A minibinder against a Bacillus cereus guanylyltransferase

We started with a helical minibinder of 78 residues, its first helix lying across the surface of the target, a probable molybdenum cofactor guanylyltransferase from Bacillus cereus. Every structure and outcome here was computed from a model, so each is a plausible prediction that has not been measured.

The target sequence: MSKWAGIVLAGGMSSRFGEPKALASWQGSTFIEHILKLMTSALQEVVVISHSHIKERVEQLVQVPVIEDIPHYKGNGPLAGIVSGMEYIEADWYAIMPCDAPNVSHEWFTILLEQTSNNYDAVVPIINGRKQPLLAAYHNRVKEKIYALLQEEKRSMGQLLSQCNVKYIAGEDIQANADWFINVNTKEEYVQAQKDLSNE

The starting design: MSEAEKLRLLRLAYRDFDRFIYALRQRYRREHGSPSGSTGLSYEEIAERFRREFRDEFPEEILDEILEYYRESIEESQ

Here is the predicted structure of the unmutated complex.
């Protein structure tokens, strides 16, 4: 049976209130607290990858390890965060989660866990024709591919996926739950997302 | 040692330091019953314990670099 770990990427800098997204309020707590409650309900080992200037504040809110990017690769986008998490926790598969998708469901992790096999390096959803590589699963064998990309100063998730045997998930049940994959990036999106949840 | 080997050792040493410091924080949290980022130890105490635990795994140059990298962060969290 495969060992699973979670990697939460809390390094996003876009903030509508002058705050990092991870620390923004969501339903009586923060984005990061909400995401971690979800991740730790599904996975035994979870690590948060944080920007240095918010790390201490995140550590006070959560019950899991919080680390920065490996210093040599700091500032090299999500690949740096993913590989830093893969070094920190030894596992077969890693579920990746950004901190700005607060609508993601526990059922998403169940789907990820069910869809992996040794035939694939990654399991990635496609929603409305768009790949969601940061709400996805990666086998530990991609770690060296990430280092090779970073060594070549390549930083994109698309470049990683082009080197992987990827299982894409695009069925009707995923499309019916497209809201799981919505990133909250602006004040208007934030207000609308809170209003939608209240009116459900 | 080559640049590539130094980078490999640094990646492992950063990981091991992160694990080491997390374990110290969890011990402090259990003892004081609150979510705190503190270890209850000075930088010098943390450095001494880290060197003692890892001296057989990493050259002194690597241990020095890790400890200096984290010095300010550790001192600010105390």
């Amino acid at each position: 049976m495969s060992k699973w770990a979670g990697i939460v990427l809390a390094g996003g800098m876009s903030s509508r209130f002058g705050e990092p997204k991870a620390l923004a309020s969501w339903q009586g707590s923060t984005f990061i607290e909400h995401i971690l409650k979800l991740m730790t309900s599904a996975l035994q080992e979870v690590v948060v990858i944080s920007h240095s200037h918010i790390k201490e504040r995140v550590e006070q809110l959560v019950q899991v390890p919080v680390i920065e990017d490996i210093p040599h690769y700091k500032g090299n986008g999500p690949l740096a965060g993913i590989v830093s998490g893969m070094e920190y926790i030894e596992a077969d598969w890693y579920a990746i989660m950004p901190c700005d998708a607060p609508n993601v469901s526990h059922e998403w992790f169940t789907i990820l866990l069910e869809q992996t096999s040794n035939n694939y390096d990654a399991v990635v959803p496609i929603i409305n024709g768009r790949k969601q590589p940061l709400l996805a699963a990666y086998h530990n064998r991609v770690k060296e591919k990430i280092y090779a990309l970073l060594q070549e100063e390549k930083r994109s998730m698309g470049q990683l996926l082009s080197q992987c045997n990827v299982k894409y998930i695009a069925g009707e049940d995923i499309q019916a739950n497209a809201d799981w994959f919505i990133n909250v990036n602006t004040k208007e999106e934030y207000v609308q997302a809170q209003k939608d949840l209240s009116n459900e | 040692m080559s640049e590539a080997e130094k980078l490999r050792l640094l990646r492992l040493a950063y990981r091991d330091f992160d694990r080491f410091i997390y374990a110290l924080r969890q011990r402090y949290r259990r003892e004081h019953g609150s979510p705190s980022g503190s270890t209850g130890l000075s930088y010098e105490e943390i450095a001494e314990r880290f060197r003692r635990e890892f001296r057989d795994e990493f050259p002194e140059e690597i241990l020095d670099e890790i400890l200096e990298y984290y010095r300010e962060s550790i001192e600010e969290s105390q």

Along that first helix, the binder's L7 rested on the target's H72, R11 on Y147, and Y14 on P71. Next, the binder's R15, D18 and R19 gathered around the target's Y88, while Y22 covered the target's V64 and P65. Farther along, the binder's R25 and R29 reached the target's E59 and Q63, respectively. From the third helix, the binder's Y69 met the target's P71 and K74. Each new design was built on the best so far, which I'll call the parent, and was compared with it.

1. We began with Y to N at position 22, where the binder's ring lay against the target's V64 and P65. The predicted verdict was strongly destabilizing for binding, and the parent stayed. The model could not place this design on the target with confidence. Valine and proline offer a nonpolar surface, which a small, polar asparagine probably could not cover as tyrosine had.

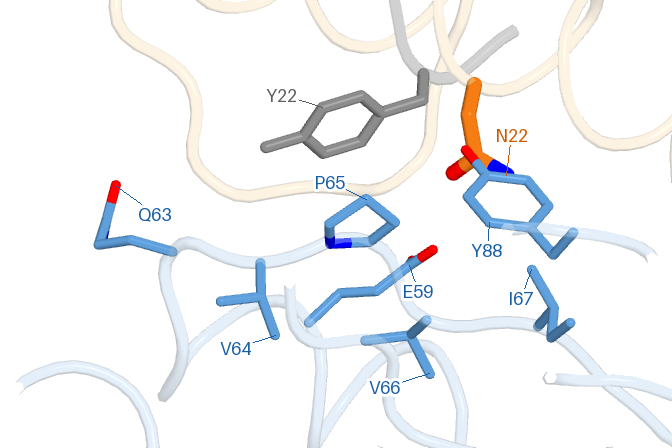
Y to N at position 22 near the target's V64 and P65, with the old side chain gray, the new one orange and target residues blue. Only one of the repeated predictions is pictured each time, with dashes for its possible hydrogen bonds; the text follows the consensus of the predictions, so the two can differ.

2. Next came R to V at position 19. The arginine leaned on the target's Y88 and hydrogen-bonded to its backbone. The swap rendered the binder far less potent in the prediction, so it was dropped. No reliable pose emerged. Valine is short, has no side-chain donor and suits helices less well, so it likely could do neither of the arginine's jobs.

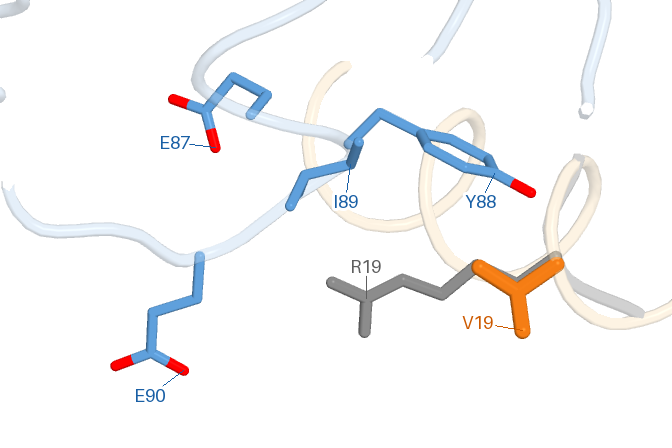
R to V at position 19, laid onto the parent's pose, beside the target's E87, Y88 and I89.

3. This design combined L to M at position 12 with R to L at position 29. The leucine only grazed the target's E87, while the arginine hydrogen-bonded to the target's Q63. I'd call the pair a heavy loser for predicted binding, and neither was kept. Its placement was uncertain. Leucine cannot replace that hydrogen bond, which made position 29 my suspect, but neither swap was tried alone.

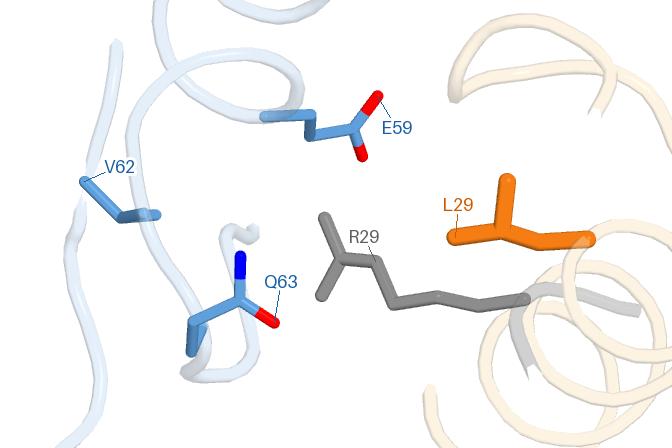
R to L at position 29, with the target's E59, V62 and Q63.

4. Here we had Y to W at position 14 and Y to L at position 69. Both tyrosines touched the target's P71, and the binder's Y69 also hydrogen-bonded to the target's K74. Relative to the parent, this was predicted to be an about equivalent binder, and the parent remained. Both new residues still met P71. The bond from position 69 disappeared, but the binder's E76 gained a salt bridge to K74, and its S73 and R29 gained hydrogen bonds to the target's E68 and E59 backbone, respectively. Losses and gains may have cancelled.

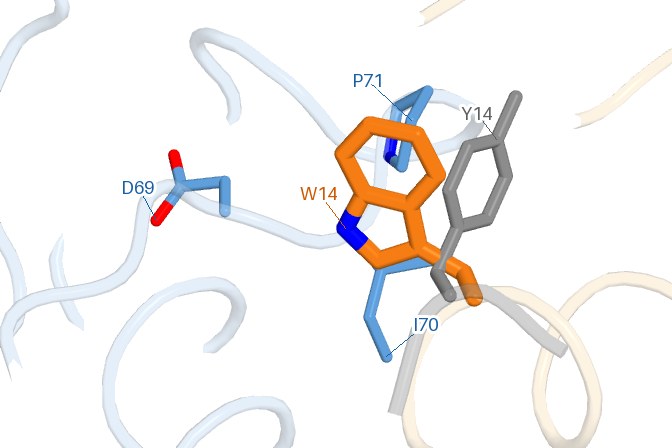
Y to W at position 14, next to the target's D69, I70 and P71.

5. Then came G to S at position 37, in a binder loop where the glycine had no lasting contact with the target. The computed verdict was stabilizing for binding, and this design became the parent. The serine settled against the target's E56 and hydrogen-bonded to its E59, while the binder's R29 gained a bond to the E59 backbone. A small hydroxyl donor suits an acidic patch, and replacing glycine may also have steadied the loop.

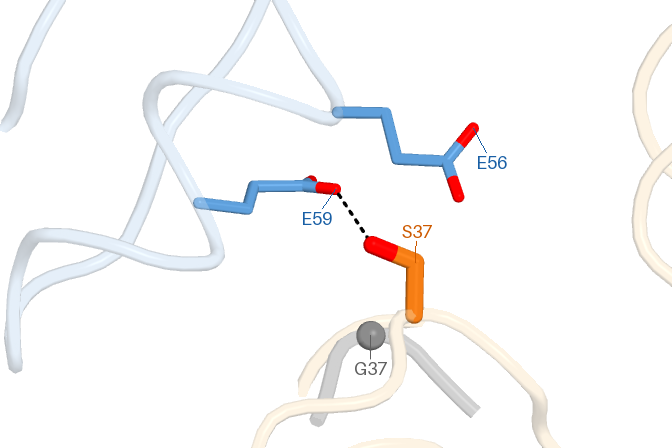
G to S at position 37, facing the target's E56 and E59.

6. We returned to the tyrosines on the target's P71, with Y to L at position 14 and Y to P at position 69. These swaps rendered the binder much less potent, by prediction, and were discarded. The model found no convincing arrangement for the complex. Proline lacks the backbone hydrogen a helix needs and may have distorted the third helix, while leucine removed the ring at 14. Either could have been responsible.

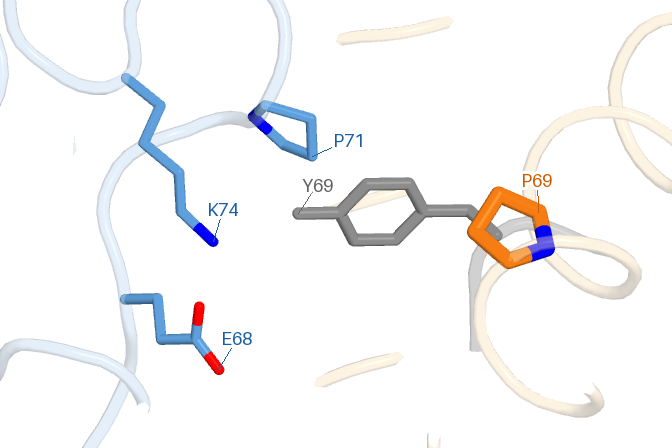
Y to P at position 69, laid onto the parent's pose, near the target's E68, P71 and K74.

7. The next pair was R to E at position 25 and Y to F at position 69. The arginine formed a salt bridge with the target's E59, though it also sat near the target's positive K55. The tyrosine was the one reaching P71 and K74. I'd call this a big loser for modelled binding, and the parent stood. There was no trustworthy pose. Facing E59 with another negative charge seemed the likelier cause, since design 4 had managed without the hydroxyl at 69, but the swaps were not separated.

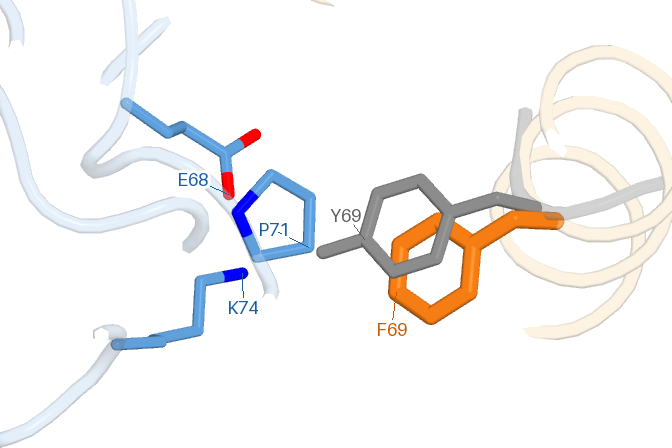
Y to F at position 69, laid onto the parent's pose, with the target's E68, P71 and K74.

8. Now we took D to Q at position 18 and Y to L at position 70. The aspartate lay against the target's I67 and Y88, whereas the binder's Y70 had no regular partner on the target. Relative to the parent, this was a better binder in the model, and both swaps were carried forward. The glutamine kept the same neighbors, and the leucine stayed off the interface. The binder's Y14 gained contact with the target's I70, and its R25 no longer crowded K55. A neutral amide may be easier than a charge to tuck against I67 and Y88, although the credit belonged to the pair.

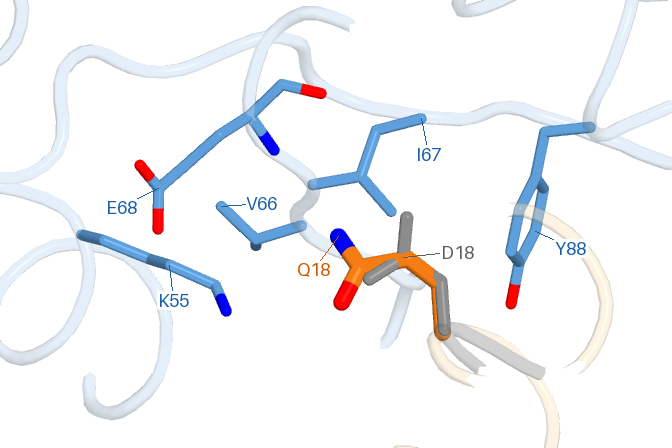
D to Q at position 18, among the target's K55, I67, E68 and Y88.

9. This design carried L to K at position 7, where the leucine rested on the target's H72. The predicted verdict was destabilizing for binding, so leucine stayed. The lysine hardly reached the histidine. A flexible, charged side chain probably preferred water to lying against that ring.

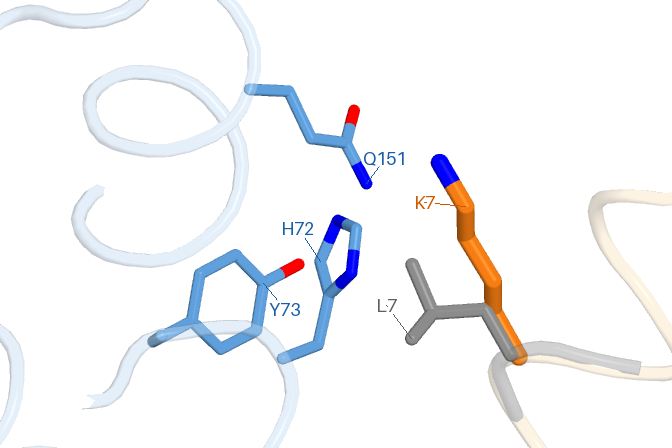
L to K at position 7, near the target's H72, Y73 and Q151.

10. Next was Q to L at position 18, replacing the glutamine that sat against the target's I67 and Y88. This rendered the binder far less potent in the calculation, and it was not kept. The design could not be confidently positioned. Those neighbors might seem to invite leucine, but the target's K55 and E68 were also nearby. Since aspartate and glutamine had both been accommodated, I inferred that the site favored a polar tip.

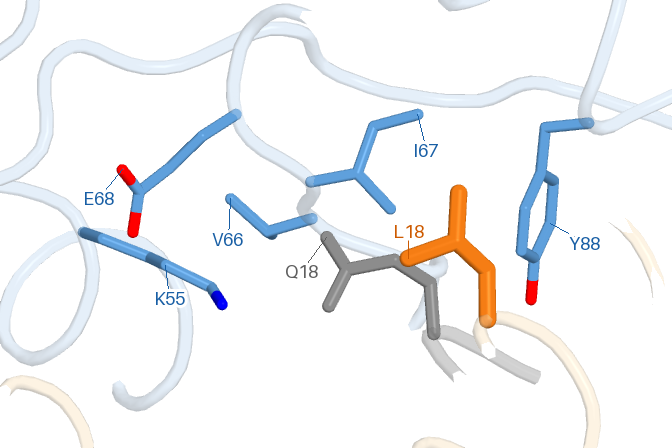
Q to L at position 18, surrounded by the target's K55, I67, E68 and Y88.

11. We then tried R to D at position 11, where the arginine lay along the target's Y147. I'd call it a severe loser for predicted binding, and we kept the parent. No dependable pose was found. A long, positive side chain can lie favorably across an aromatic ring, and aspartate probably had both too little reach and an unsuitable charge.

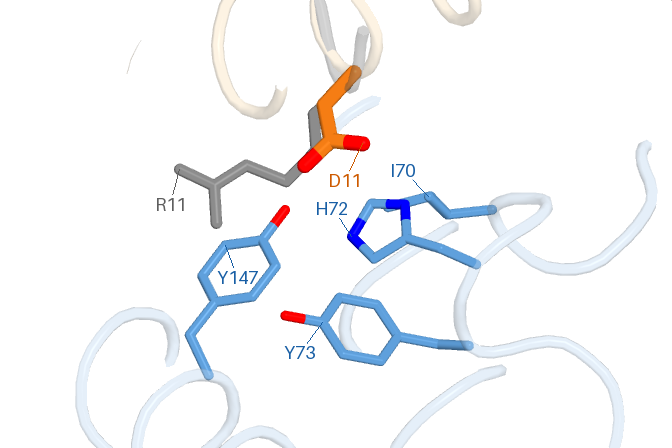
R to D at position 11, with the target's I70, H72, Y73 and Y147.

12. Here the swap was R to K at position 15, whose arginine touched the target's E87 and Y88. Relative to the parent, it made a poorer binder by prediction, and arginine remained. The lysine held on to E87 but lost Y88, and the binder's R25 was again close to the target's K55. With the charge unchanged, what went missing was probably arginine's broad, flat end against the tyrosine.

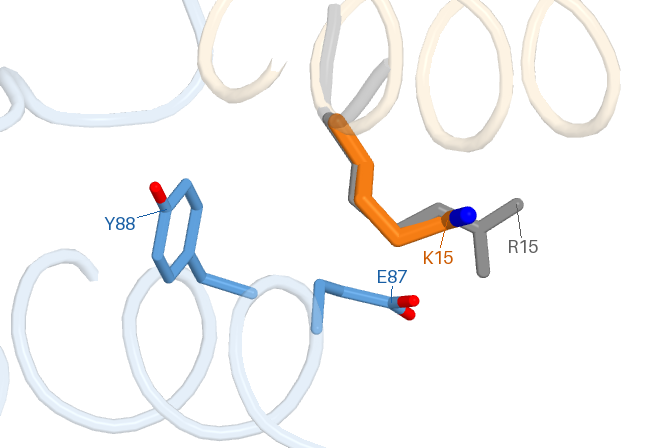
R to K at position 15, beside the target's E87 and Y88.

13. Then came R to Q at position 27, a first-helix residue with no consistent target contact. The computed verdict was roughly neutral for binding, and the parent was retained. The glutamine also stayed clear of the target, which likely explained the tolerance. The binder's R25 approached the target's K55 here too, without an evident cost.

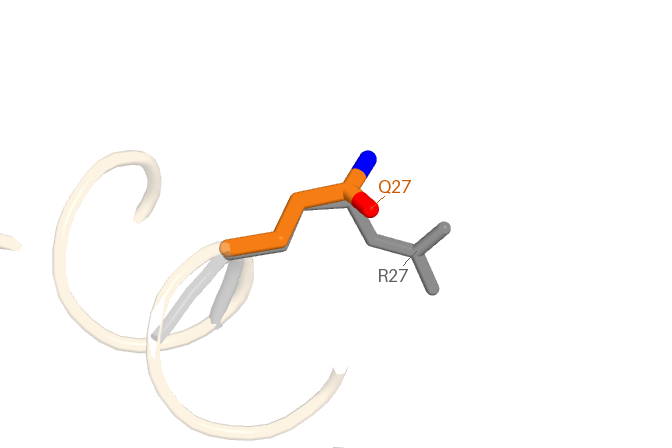
R to Q at position 27, with no target residue close enough to be drawn.

14. This design joined L to I at position 7 with R to K at position 11, the residues resting on the target's H72 and Y147, respectively. Together they rendered the binder less potent in the model, and the pair was set aside. Both new side chains kept the same partners, so the contacts did not explain the decline.

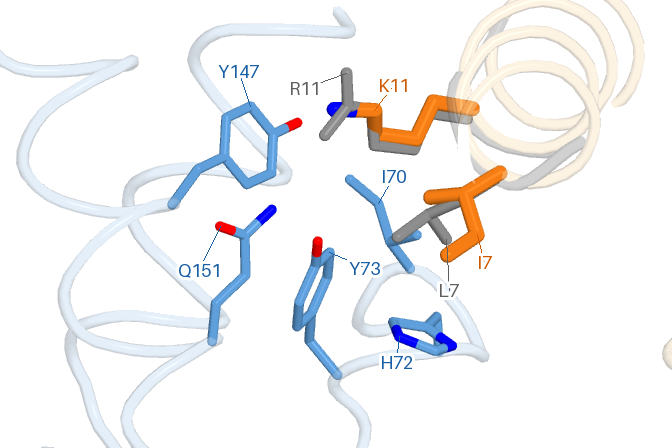
L to I at position 7 and R to K at position 11, near the target's H72, Y73 and Y147.

15. We next took R to K at position 11 alone, again replacing the arginine on the target's Y147. I'd call it about neutral for predicted binding, and the parent was unchanged. Lysine still lay on the ring, suggesting that a long, positive side chain sufficed. That pointed to isoleucine at 7, alone or in combination, as the trouble in design 14. Its branching next to the backbone may have suited the helix or H72 less well.

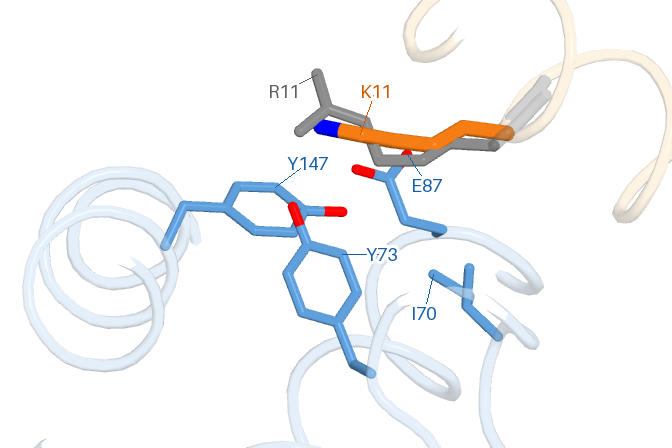
R to K at position 11, with the target's I70, Y73, E87 and Y147.

16. The next swap was F to L at position 17, where the phenylalanine made no sustained contact with the target. Relative to the parent, this was predicted to be a far better binder, and it became the new parent. The leucine stayed off the target too, but the binder's S77 gained a hydrogen bond to the target's E56, and its R25 was back near K55. The effect was presumably indirect, perhaps a change in how the binder's helices fitted together. The contacts alone did not account for its size.

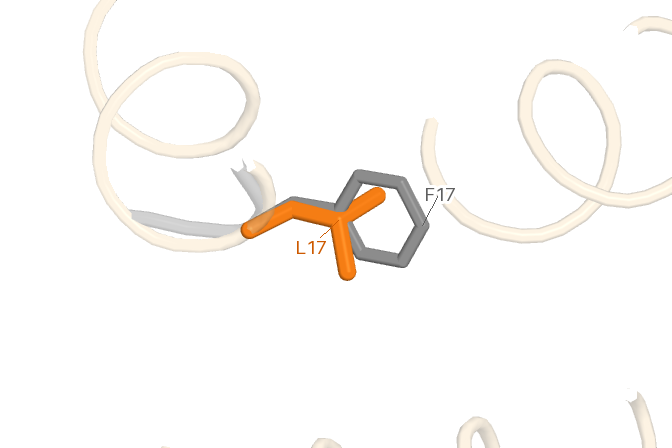
F to L at position 17, with no target residue near enough to be drawn.

17. Here we combined R to D at position 11 with Y to W at position 22. In this parent, the arginine touched the target's I70, Y73 and Y147, while the tyrosine covered the target's V64 and P65 and hydrogen-bonded to its Q63 backbone. The predicted verdict was strongly destabilizing for binding, and the parent held. The aspartate only brushed the arginine's partners. The tryptophan lay against Q63, V64 and P65 without the hydrogen bond, and the binder's S77 lost its bond to E56. Given design 11, aspartate was probably much of the problem, so tryptophan could not be judged separately.

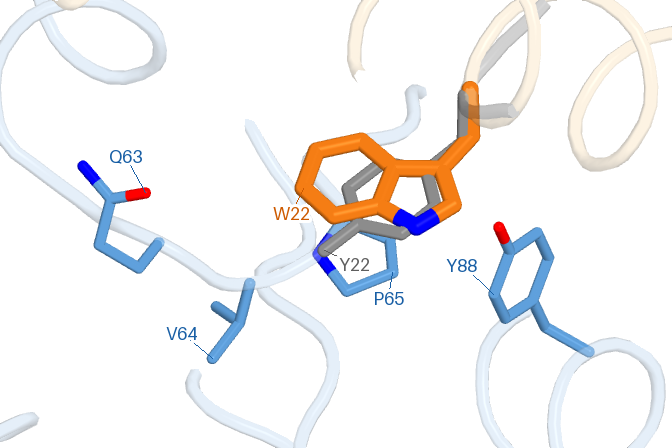
Y to W at position 22, against the target's Q63, V64 and P65.

The best design overall was design 16, with a confidently modelled interface and far better predicted binding than the start. It carried F to L at position 17, D to Q at position 18, G to S at position 37 and Y to L at position 70.

Its sequence: MSEAEKLRLLRLAYRDLQRFIYALRQRYRREHGSPSSSTGLSYEEIAERFRREFRDEFPEEILDEILEYLRESIEESQ

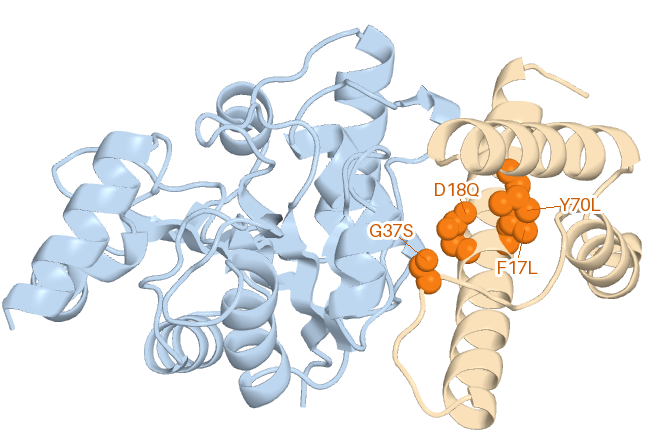
The whole final complex, with the target pale blue, the binder pale orange and the side chains that differ from the start as orange spheres.

So what did this target want? The predictions favored a first helix that covered its exposed rings and nonpolar patches. That meant leucine at binder position 7 for the target's H72 and Y73, a long, positive residue at 11 for its Y147, and tyrosine at 22 for its V64 and P65. Around the target's Y88, they favored arginines at 15 and 19 with a polar residue, glutamine in the best design, at 18. The target's P71 was met by the binder's tyrosines at 14 and 69, though tryptophan and leucine together served about as well.

The target's acidic residues were best met with hydrogen-bond donors: the binder's R25, R29 and S37 around E59, its S77 at E56, and its Y69 and S73 at E68. Away from the interface, the model favored leucine over phenylalanine at 17.

The predictions argued against lysine or probably isoleucine at 7, aspartate at 11, lysine at 15, leucine at 18, valine at 19 and asparagine at 22. On evidence from paired swaps only, they also cautioned against glutamate at 25, leucine at 29 and proline at 69.